# Mutational analysis of an antibody Fv designed against a ribbon-helix-helix protein

The target was a ribbon-helix-helix domain-containing protein from *Azospirillum thermophilum*.

Target sequence: MARTSGGKEGPLLVCRNVKVSGRRTSLRMEPYIWESLKEICEREGMTLNEICTQIDQRKGEANLTASIRVFIVSYYRTAIGVRGFSENGPSSILRKAMDDAVPLDD

Starting Fv, numbered sequentially along each chain: VH: QVQLVQSGAEVKKPGSSVKVSCKASGGSSNVLDISWVRQAPGQGLEWMGGILDPRGTPNYAQKFQGRVTITADESTSTAYMELSSLRSEDTAVYYCARGFLGTYFFFFWGQGTLVTVSS VL: DIVMTQSPDSLAVSLGERATINCKSSQSLKKKGIKNPYLAWYQQKPGQPPKLLIYWAPSQGSGVPDRFSGSGSGTDFTLTISSLQAEDVAVYYCQQAYKTPVTFGQGTKVEIK

Co-folded model of the target and the binder:
Amino acid sequence: MARTSGGKEGPLLVCRNVKVSGRRTSLRMEPYIWESLKEICEREGMTLNEICTQIDQRKGEANLTASIRVFIVSYYRTAIGVRGFSENGPSSILRKAMDDAVPLDD
Amino acid sequence: QVQLVQSGAEVKKPGSSVKVSCKASGGSSNVLDISWVRQAPGQGLEWMGGILDPRGTPNYAQKFQGRVTITADESTSTAYMELSSLRSEDTAVYYCARGFLGTYFFFFWGQGTLVTVSS
Amino acid sequence: DIVMTQSPDSLAVSLGERATINCKSSQSLKKKGIKNPYLAWYQQKPGQPPKLLIYWAPSQGSGVPDRFSGSGSGTDFTLTISSLQAEDVAVYYCQQAYKTPVTFGQGTKVEIK
């Protein structure tokens, strides 16, 4: 389970072909980002291509992968705002988020 | 899988009202992006109104202003369209359709509800 | 209101041949700061609800075969079926999503010649 980033990330980035705004393109993003998009797609009944196309329409000067990451954060922050933090304590959220995003291997 | 399931066909007399329901399932329970589109026999598609505002404020086509009421019940994931003072020219199939991400691109449609207005 | 005008009203095309449908809007469907025009195409078969084929002018909807493509900008738009199949017999509608009231073209019936 790798978590490095940067220009030489090899196995940490997964490359997938998508259709965005009528054009085929390749996106390289972390597995956790792809998993998050899959979850959002399932919840909203949209395909990966459809979500990426909507983001592409609105991103302006930002690159697409950066905009996707911001969208994902915004999506889950909005979901939390609707339900709040009443279901989980603050320390359990931080620990789980750290473990999921930056896992420790032994 | 998002699905929109509408209430069944209705036969109504002129001057009465009809209320069609549209239940969303298989995804987000948000029904605040539902529009209503009707189609008279052998005719094209006509948008009547819809909700796209996060606060649930409906917009109506001017032609239907005063006769149509669009509402949503988030607790049951159900949207409603009520059309009053029915006339024979209101005979049509009524569709609910879901807009997406603040747009009126209708990715999901209900099966349609036939409303027949006859004496 | 934005008037959407399709041409032709009906079209007969041989199996495997190209079908082309045009749509004109009475005003531009392009907003500043948005990449593509607010234009969609729908397919409707008898007894069925419309199905989204194309949105944002060139973008294909879910499960839509590659033979369906959209193009155009501003006020002039085209739906192309590159190789007509038997299952493509339907009525096709363009639609503007630019502003309310949302409006549709009058429809184009596509048949096998």
């Amino acid at each position: 389970m790798a978590r490095t980033s940067g220009g030489k990330e090899g196995p940490l980035l997964v490359c997938r072909n998508v259709k965005v705004s009528g054009r085929r393109t390749s996106l390289r993003m972390e597995p956790y980002i792809w998993e998050s998009l899959k979850e959002i797609c399932e919840r909203e009944g949209m395909t990966l291509n459809e979500i990426c196309t909507q983001i592409d329409q609105r991103k302006g000067e930002a690159n697409l992968t950066a905009s996707i990451r911001v969208f994902i954060v915004s999506y889950y922050r909005t979901a939390i705002g609707v339900r709040g933090f009443s279901e989980n304590g603050p320390s359990s959220i931080l620990r789980k988020a750290m473990d999921d995003a930056v896992p420790l291997d032994d | 899988q998002v699905q929109l399931v509408q209430s069944g066909a209705e036969v109504k007399k002129p001057g009465s009202s009809v209320k069609v329901s549209c239940k969303a399932s298989g995804g987000s329970s948000n029904v605040l992006d539902i529009s209503w589109v009707r189609q008279a026999p052998g005719q094209g598609l006509e948008w009547m109104g819809g909700i796209l505002d996060p606060r649930g404020t409906p917009n109506y086509a001017q032609k239907f202003q005063g006769r149509v009421t669009i509402t949503a019940d988030e607790s049951t994931s159900t949207a409603y369209m009520e059309l009053s003072s029915l006339r024979s020219e209101d005979t049509a199939v009524y569709y609910c359709a879901r807009g997406f991400l603040g747009t009126y691109f209708f990715f999901f449609w209900g099966q349609g509800t036939l409303v027949t207005v006859s004496s | 209101d934005i008037v959407m005008t399709q041409s032709p009203d009906s079209l007969a095309v041989s199996l495997g041949e190209r079908a082309t449908i045009n749509c004109k809007s009475s005003q531009s469907l392009k907003k500043k700061g948005i990449k593509n025009p607010y234009l969609a195409w729908y397919q409707q078969k008898p007894g069925q609800p419309p199905k989204l084929l194309i949105y944002w002018a060139p973008s294909q909807g879910s499960g839509v075969p590659d033979r369906f493509s959209g193009s155009g900008s501003g006020t002039d738009f085209t739906l192309t079926i590159s190789s007509l199949q038997a299952e493509d017999v339907a009525v096709y509608y363009c639609q503007q999503a630019y502003k309310t009231p949302v409006t549709f073209g009058q429809g184009t019936k596509v048949e096998i010649k």

All structures and binding outcomes were predicted by computation, and none was measured experimentally.

## Trial 1. VL Y55S

The VL Y55S variant was predicted to have lower affinity than the starting design, which remained the current lead. The framework tyrosine had packed against E50 and T53 on a target helix, whereas the serine variant could not be placed reliably. Serine was probably too short to cover the surface reached by the ring.

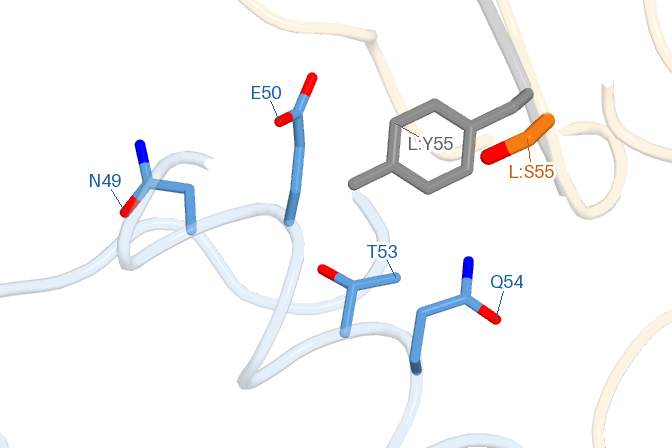
VL Y55S near target N49, E50, T53 and Q54, with the old side chain in gray, the new one in orange and target residues in blue. Only one of the repeated predictions is pictured each time, with dashes for its possible hydrogen bonds; the text follows the consensus of the predictions, so the two can differ.

## Trial 2. VH F107M

VH F107M was detrimental to predicted binding and was not retained. In CDR-H3, the phenylalanine had rested against target E50, but methionine left the binding mode uncertain. Both side chains are hydrophobic, which suggested that the flat, rigid shape of the ring also mattered.

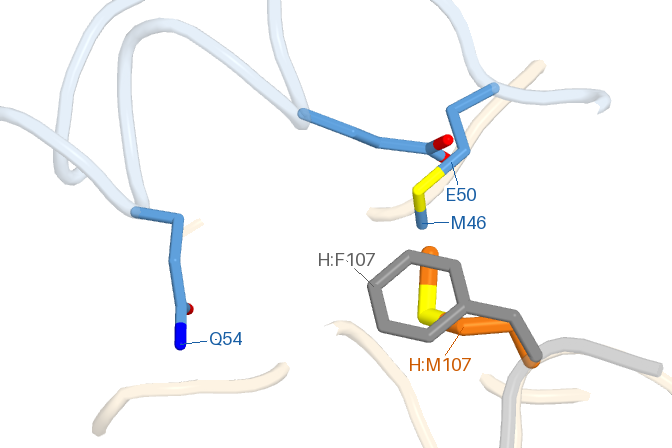
VH F107M with target M46, E50 and Q54.

## Trial 3. VH G102E

The VH G102E form was computed to perform on a par with the current lead and was set aside. This CDR-H3 glycine had only grazed target R58. Glutamate could in principle pair with arginine, yet it made no persistent target contact. Elsewhere, VH S28 gained a hydrogen bond to the backbone of target R43, without evident benefit.

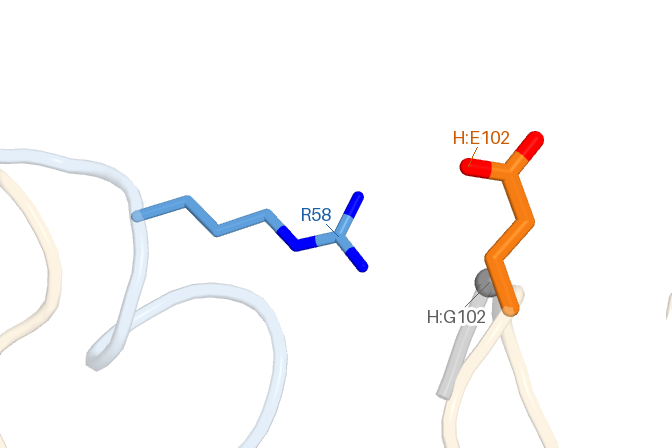
VH G102E with target R58.

## Trial 4. VH F100L

With VH F100L installed, the Fv was predicted to be an inferior binder, so phenylalanine was kept. Its ring in CDR-H3 had packed against M46 in a target loop, while the leucine variant gave no dependable model of the complex. Leucine preserved hydrophobicity but may have lacked the reach to lie against the methionine.

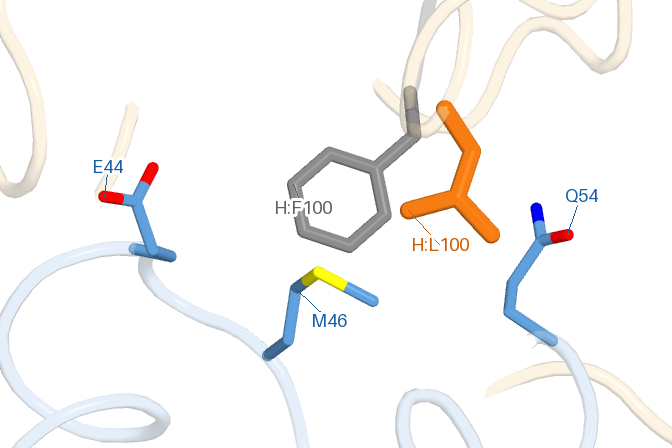
VH F100L with target E44, M46 and Q54.

## Trial 5. VL S59H

VL S59H weakened predicted binding and was discarded. The CDR-L2 serine had made glancing contact with target S21, G22 and T53, and with histidine the position of the Fv became uncertain. An imidazole ring may have been too bulky for the space between that target loop and helix.

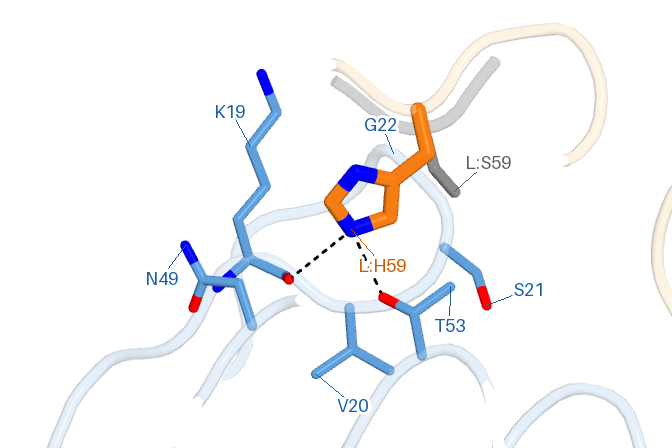
VL S59H with target K19, V20, S21, G22, N49 and T53.

## Trial 6. VH F107Y

VH F107Y was modelled as an affinity-reducing mutation and was dropped. The packing of phenylalanine on target E50 gave way to an unresolved binding mode. Tyrosine adds only a hydroxyl, which may have been crowded or buried without a partner. Together with the methionine result, this suggested a site closely fitted to an unsubstituted phenyl ring.

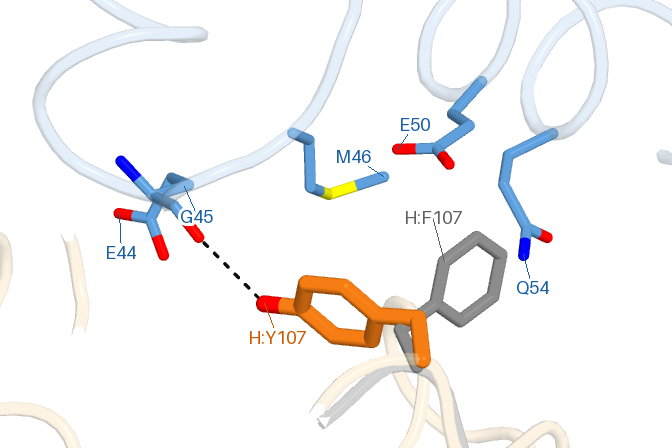
VH F107Y with target E44, G45, M46, E50 and Q54.

## Trial 7. VL I34A

For predicted binding, VL I34A was detrimental, and the current lead stood. The CDR-L1 isoleucine had packed against target R58, whereas the alanine variant yielded no trustworthy arrangement. Arginine offers a long aliphatic stem for hydrophobic contact, which a methyl group probably could not reach.

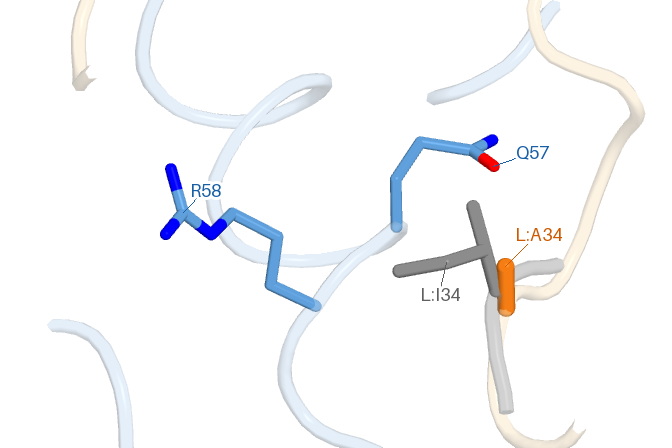
VL I34A with target Q57 and R58.

## Trial 8. VL W56Y

The VL W56Y form was predicted to outperform the current lead and replaced it. In CDR-L2, tryptophan had hydrogen bonded to target Q54 and packed against both Q54 and Q57. Tyrosine kept a hydrogen bond to Q54 and the packing on Q57. Its smaller ring and hydroxyl may have fitted these helical glutamines better, although no added contact explained the gain.

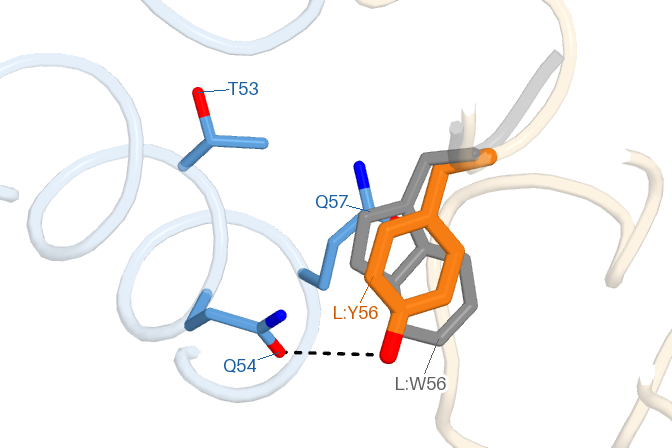
VL W56Y with target T53, Q54 and Q57.

## Trial 9. VL Y56A

With VL Y56A installed, the Fv was expected to be a far inferior binder, and tyrosine was retained. Alanine removed the groups that had bonded to target Q54 and packed on Q57, and no reliable complex emerged. The size of the loss pointed to this side chain as an anchor of the interface.

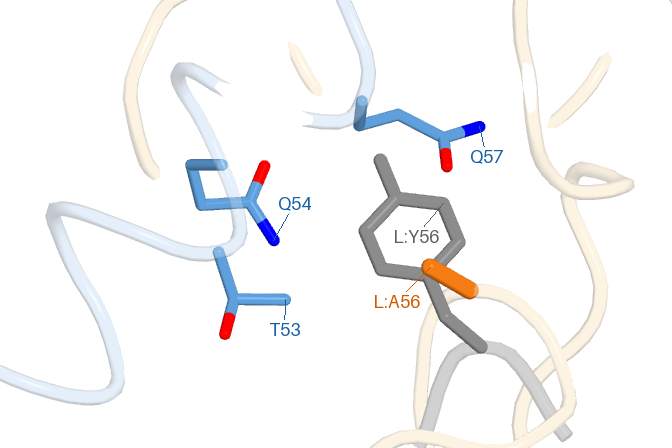
VL Y56A with target T53, Q54 and Q57.

## Trial 10. VH S28D

VH S28D weakened computed binding and was not carried forward. The CDR-H1 serine had packed on target R43 and formed a backbone-to-backbone hydrogen bond with it. Aspartate kept that bond but lost the packing and placed a negative charge near target E44. Repulsion was a plausible cause, and new packing of VL P58 on target G22 did not compensate.

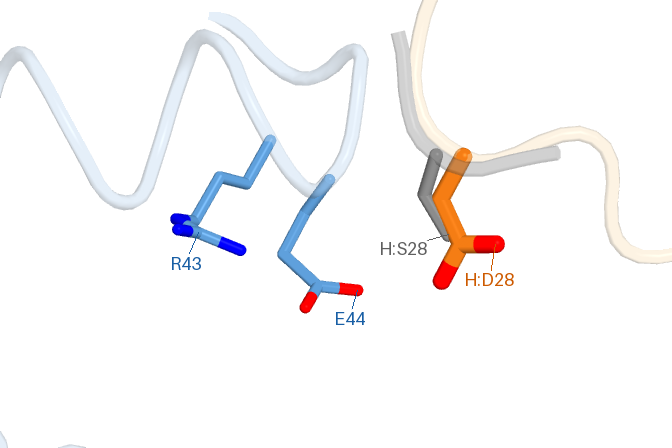
VH S28D with target R43 and E44.

## Trial 11. VH G27Y and VH F100R

Together, VH G27Y and VH F100R were predicted to be affinity-neutral, and neither was adopted. At VH position 27 in CDR-H1, tyrosine only brushed target E42 and R43, as glycine had. VH F100 had packed on target M46 and Q54. Arginine kept the M46 contact, hydrogen bonded to the backbone of target G45 and formed a salt bridge with E50. Its length may have supplied the reach that leucine lacked, with polar bonds offsetting the lost ring, but the two mutations were not tested separately.

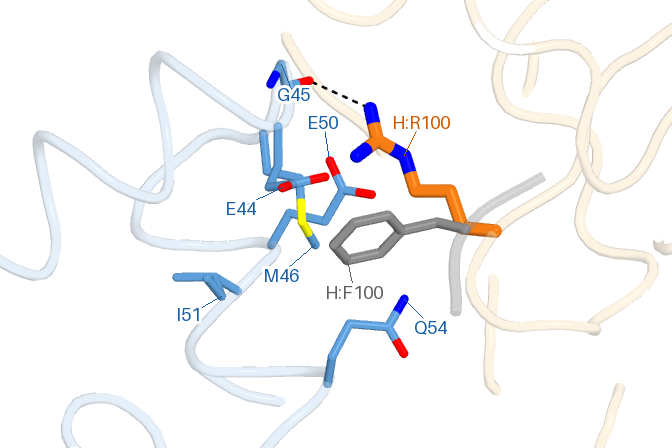
VH F100R with target E44, G45, M46, E50, I51 and Q54.

## Trial 12. VL P58Q

VL P58Q was beneficial to predicted binding, and the variant became the current lead. The CDR-L2 proline had only skimmed target S21 and G22, while glutamine formed a hydrogen bond to the backbone of S21. A flexible side chain ending in an amide is suited to exposed loop backbone, and this bond probably contributed to the gain.

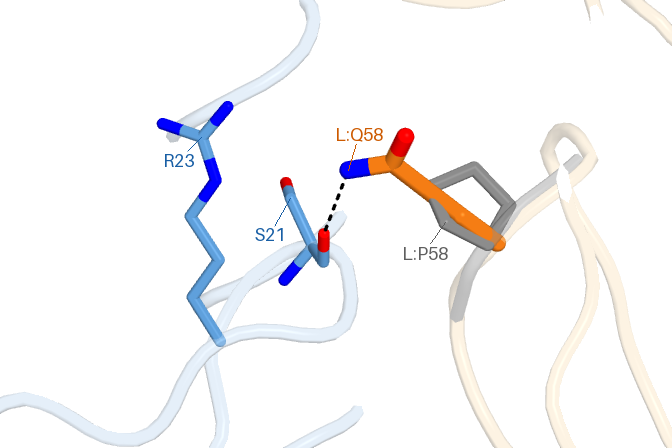
VL P58Q with target S21 and R23, the old binder overlaid on the new pose.

## Trial 13. VL Y56T

The VL Y56T form performed far worse than the current lead in the predictions and was rejected. Threonine still packed on target Q57 but lost both the hydrogen bond and the packing that tyrosine had made with Q54. VL N36 lost its packing on target Q57 and bonded to S21. VH R98 gained a hydrogen bond to the target E44 backbone, and VH L101 gained one from its own backbone to target R58. These did not make up the deficit, suggesting that a hydroxyl at VL position 56 was useful only on a side chain long enough to reach Q54.

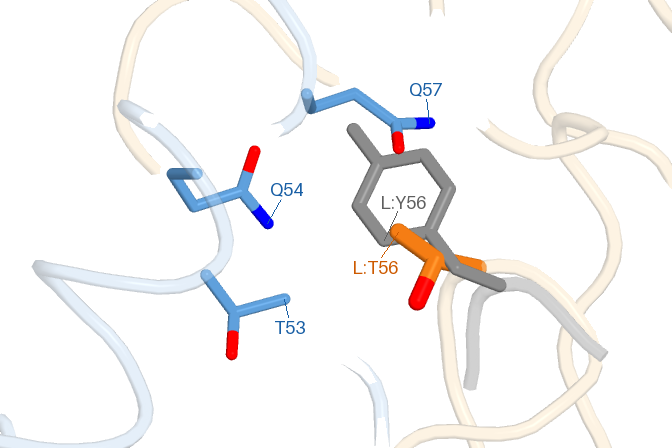
VL Y56T with target T53, Q54 and Q57.

## Trial 14. VH T57K and VL S62A

With VH T57K and VL S62A installed, the Fv was predicted to be a superior binder and became the current lead. Neither threonine nor lysine at VH position 57, in CDR-H2, contacted the target consistently. At VL position 62, in CDR-L2, alanine lay in marginal contact with target T47 and E50, just as serine had. The contacts did not explain the improvement, and neither mutation could be credited alone.

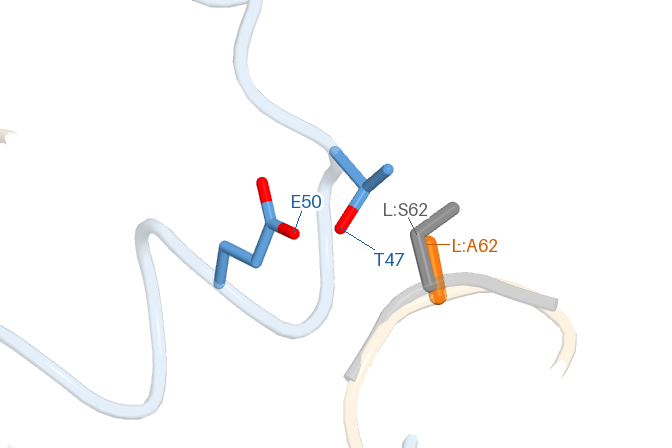
VL S62A with target T47 and E50.

## Trial 15. VH S28N and VL Y56W

Combining VH S28N with VL Y56W greatly weakened predicted binding, and both were discarded. Asparagine kept the serine's packing on target E44 but exchanged the backbone bond with R43 for a hydrogen bond to E44. Tryptophan, like tyrosine, bonded to target Q54 and packed on Q57. Elsewhere, VH V2 lost its packing on target G45, VH F100 gained packing on E50, and hydrogen bonds appeared from the VH L101 backbone to Q54 and from VL S59 to the G22 backbone. The result agreed with the earlier preference for tyrosine, but the loss could not be apportioned between the mutations.

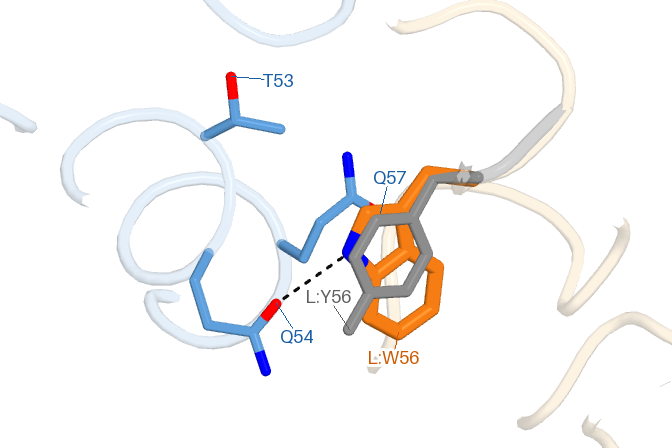
VL Y56W with target T53, Q54 and Q57.

## Trial 16. VH R98G and VL S59T

The pair VH R98G and VL S59T was computed to be strongly affinity-reducing and was not kept. In the current lead, VH R98 of CDR-H3 had only lightly contacted target E44, and VL S59 had packed on target S21. The double variant could not be positioned with any certainty. Glycine may have loosened CDR-H3, or branched threonine may have crowded the target loop, but the trial could not distinguish these explanations.

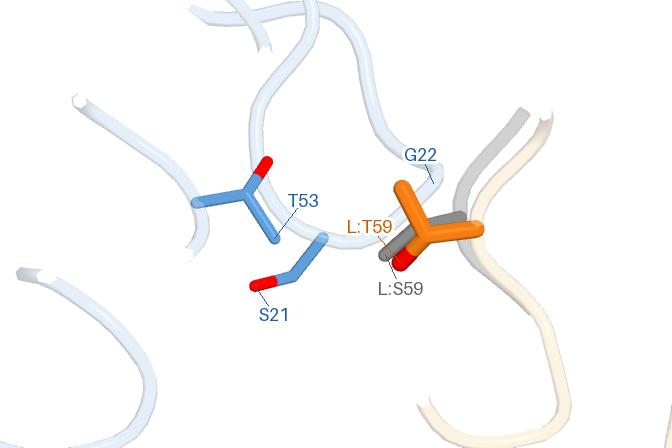
VL S59T with target S21, G22 and T53.

## Trial 17. VL V102L

VL V102L was beneficial to predicted binding and was carried forward. Neither valine nor leucine at this CDR-L3 position made a lasting target contact, and the only other change was a loss of VH V2 packing on target G45. The contacts offered no explanation, although an indirect effect on packing within the Fv was possible.

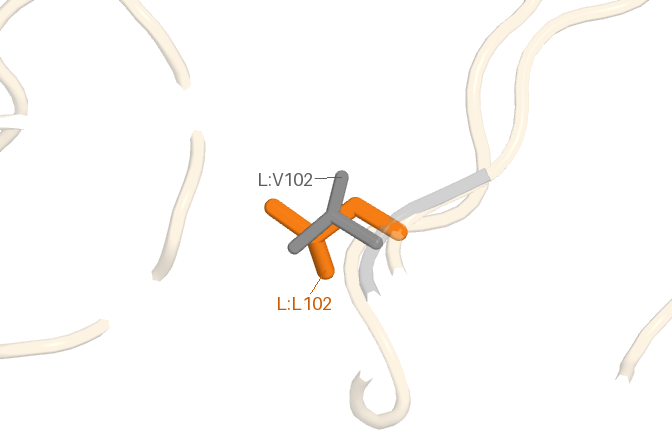
VL V102L, with no target residue near enough to be drawn.

## The final design and the preferences of the target

The best design carried VH T57K and VL W56Y, P58Q, S62A and V102L. It was predicted to bind far better than the starting Fv, and its interface was modelled with confidence.

Final Fv: VH: QVQLVQSGAEVKKPGSSVKVSCKASGGSSNVLDISWVRQAPGQGLEWMGGILDPRGKPNYAQKFQGRVTITADESTSTAYMELSSLRSEDTAVYYCARGFLGTYFFFFWGQGTLVTVSS VL: DIVMTQSPDSLAVSLGERATINCKSSQSLKKKGIKNPYLAWYQQKPGQPPKLLIYYAQSQGAGVPDRFSGSGSGTDFTLTISSLQAEDVAVYYCQQAYKTPLTFGQGTKVEIK

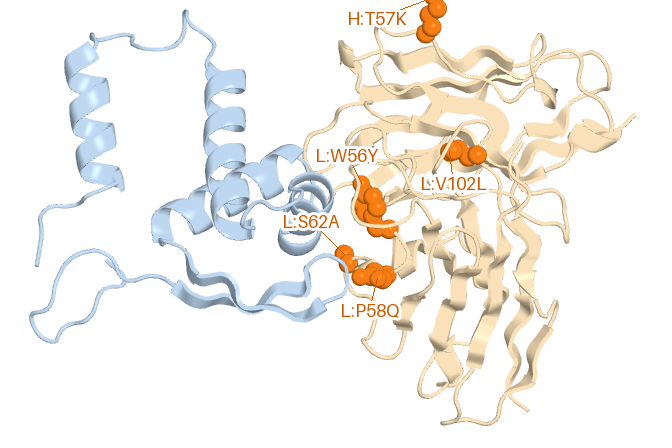
The final complex, with the target in pale blue, the binder in pale orange and side chains that differ from the start as orange spheres.

The predictions favored aromatic side chains against the target helix bearing E50, T53, Q54 and Q57. Tyrosine was preferred at VL position 56, where it bonded to Q54 and packed on both glutamines. VL Y55 covered target T53, VH F107 covered E50, and VH F100 lay on the adjoining G45 and M46. Arginine appeared tolerable at VH position 100, though only tested with another mutation.

Along the target's S21 loop, the predictions favored glutamine at VL position 58 to bond with the backbone, beside a small serine at VL position 59. Other contacts were present but never tested by mutation. VH L101 packed on target Q54, VL K35 and N36 bonded to Q57, and VL K35 paired with D56. VL Q60 bonded to target K19, and VL D66 formed salt bridges with K19 and R24.

The predictions disfavored short side chains at VL positions 34, 55 and 56, leucine at VH position 100, and methionine or tyrosine at VH position 107. They also argued against a bulky ring at VL position 59 and a negative charge at VH position 28, next to target E44.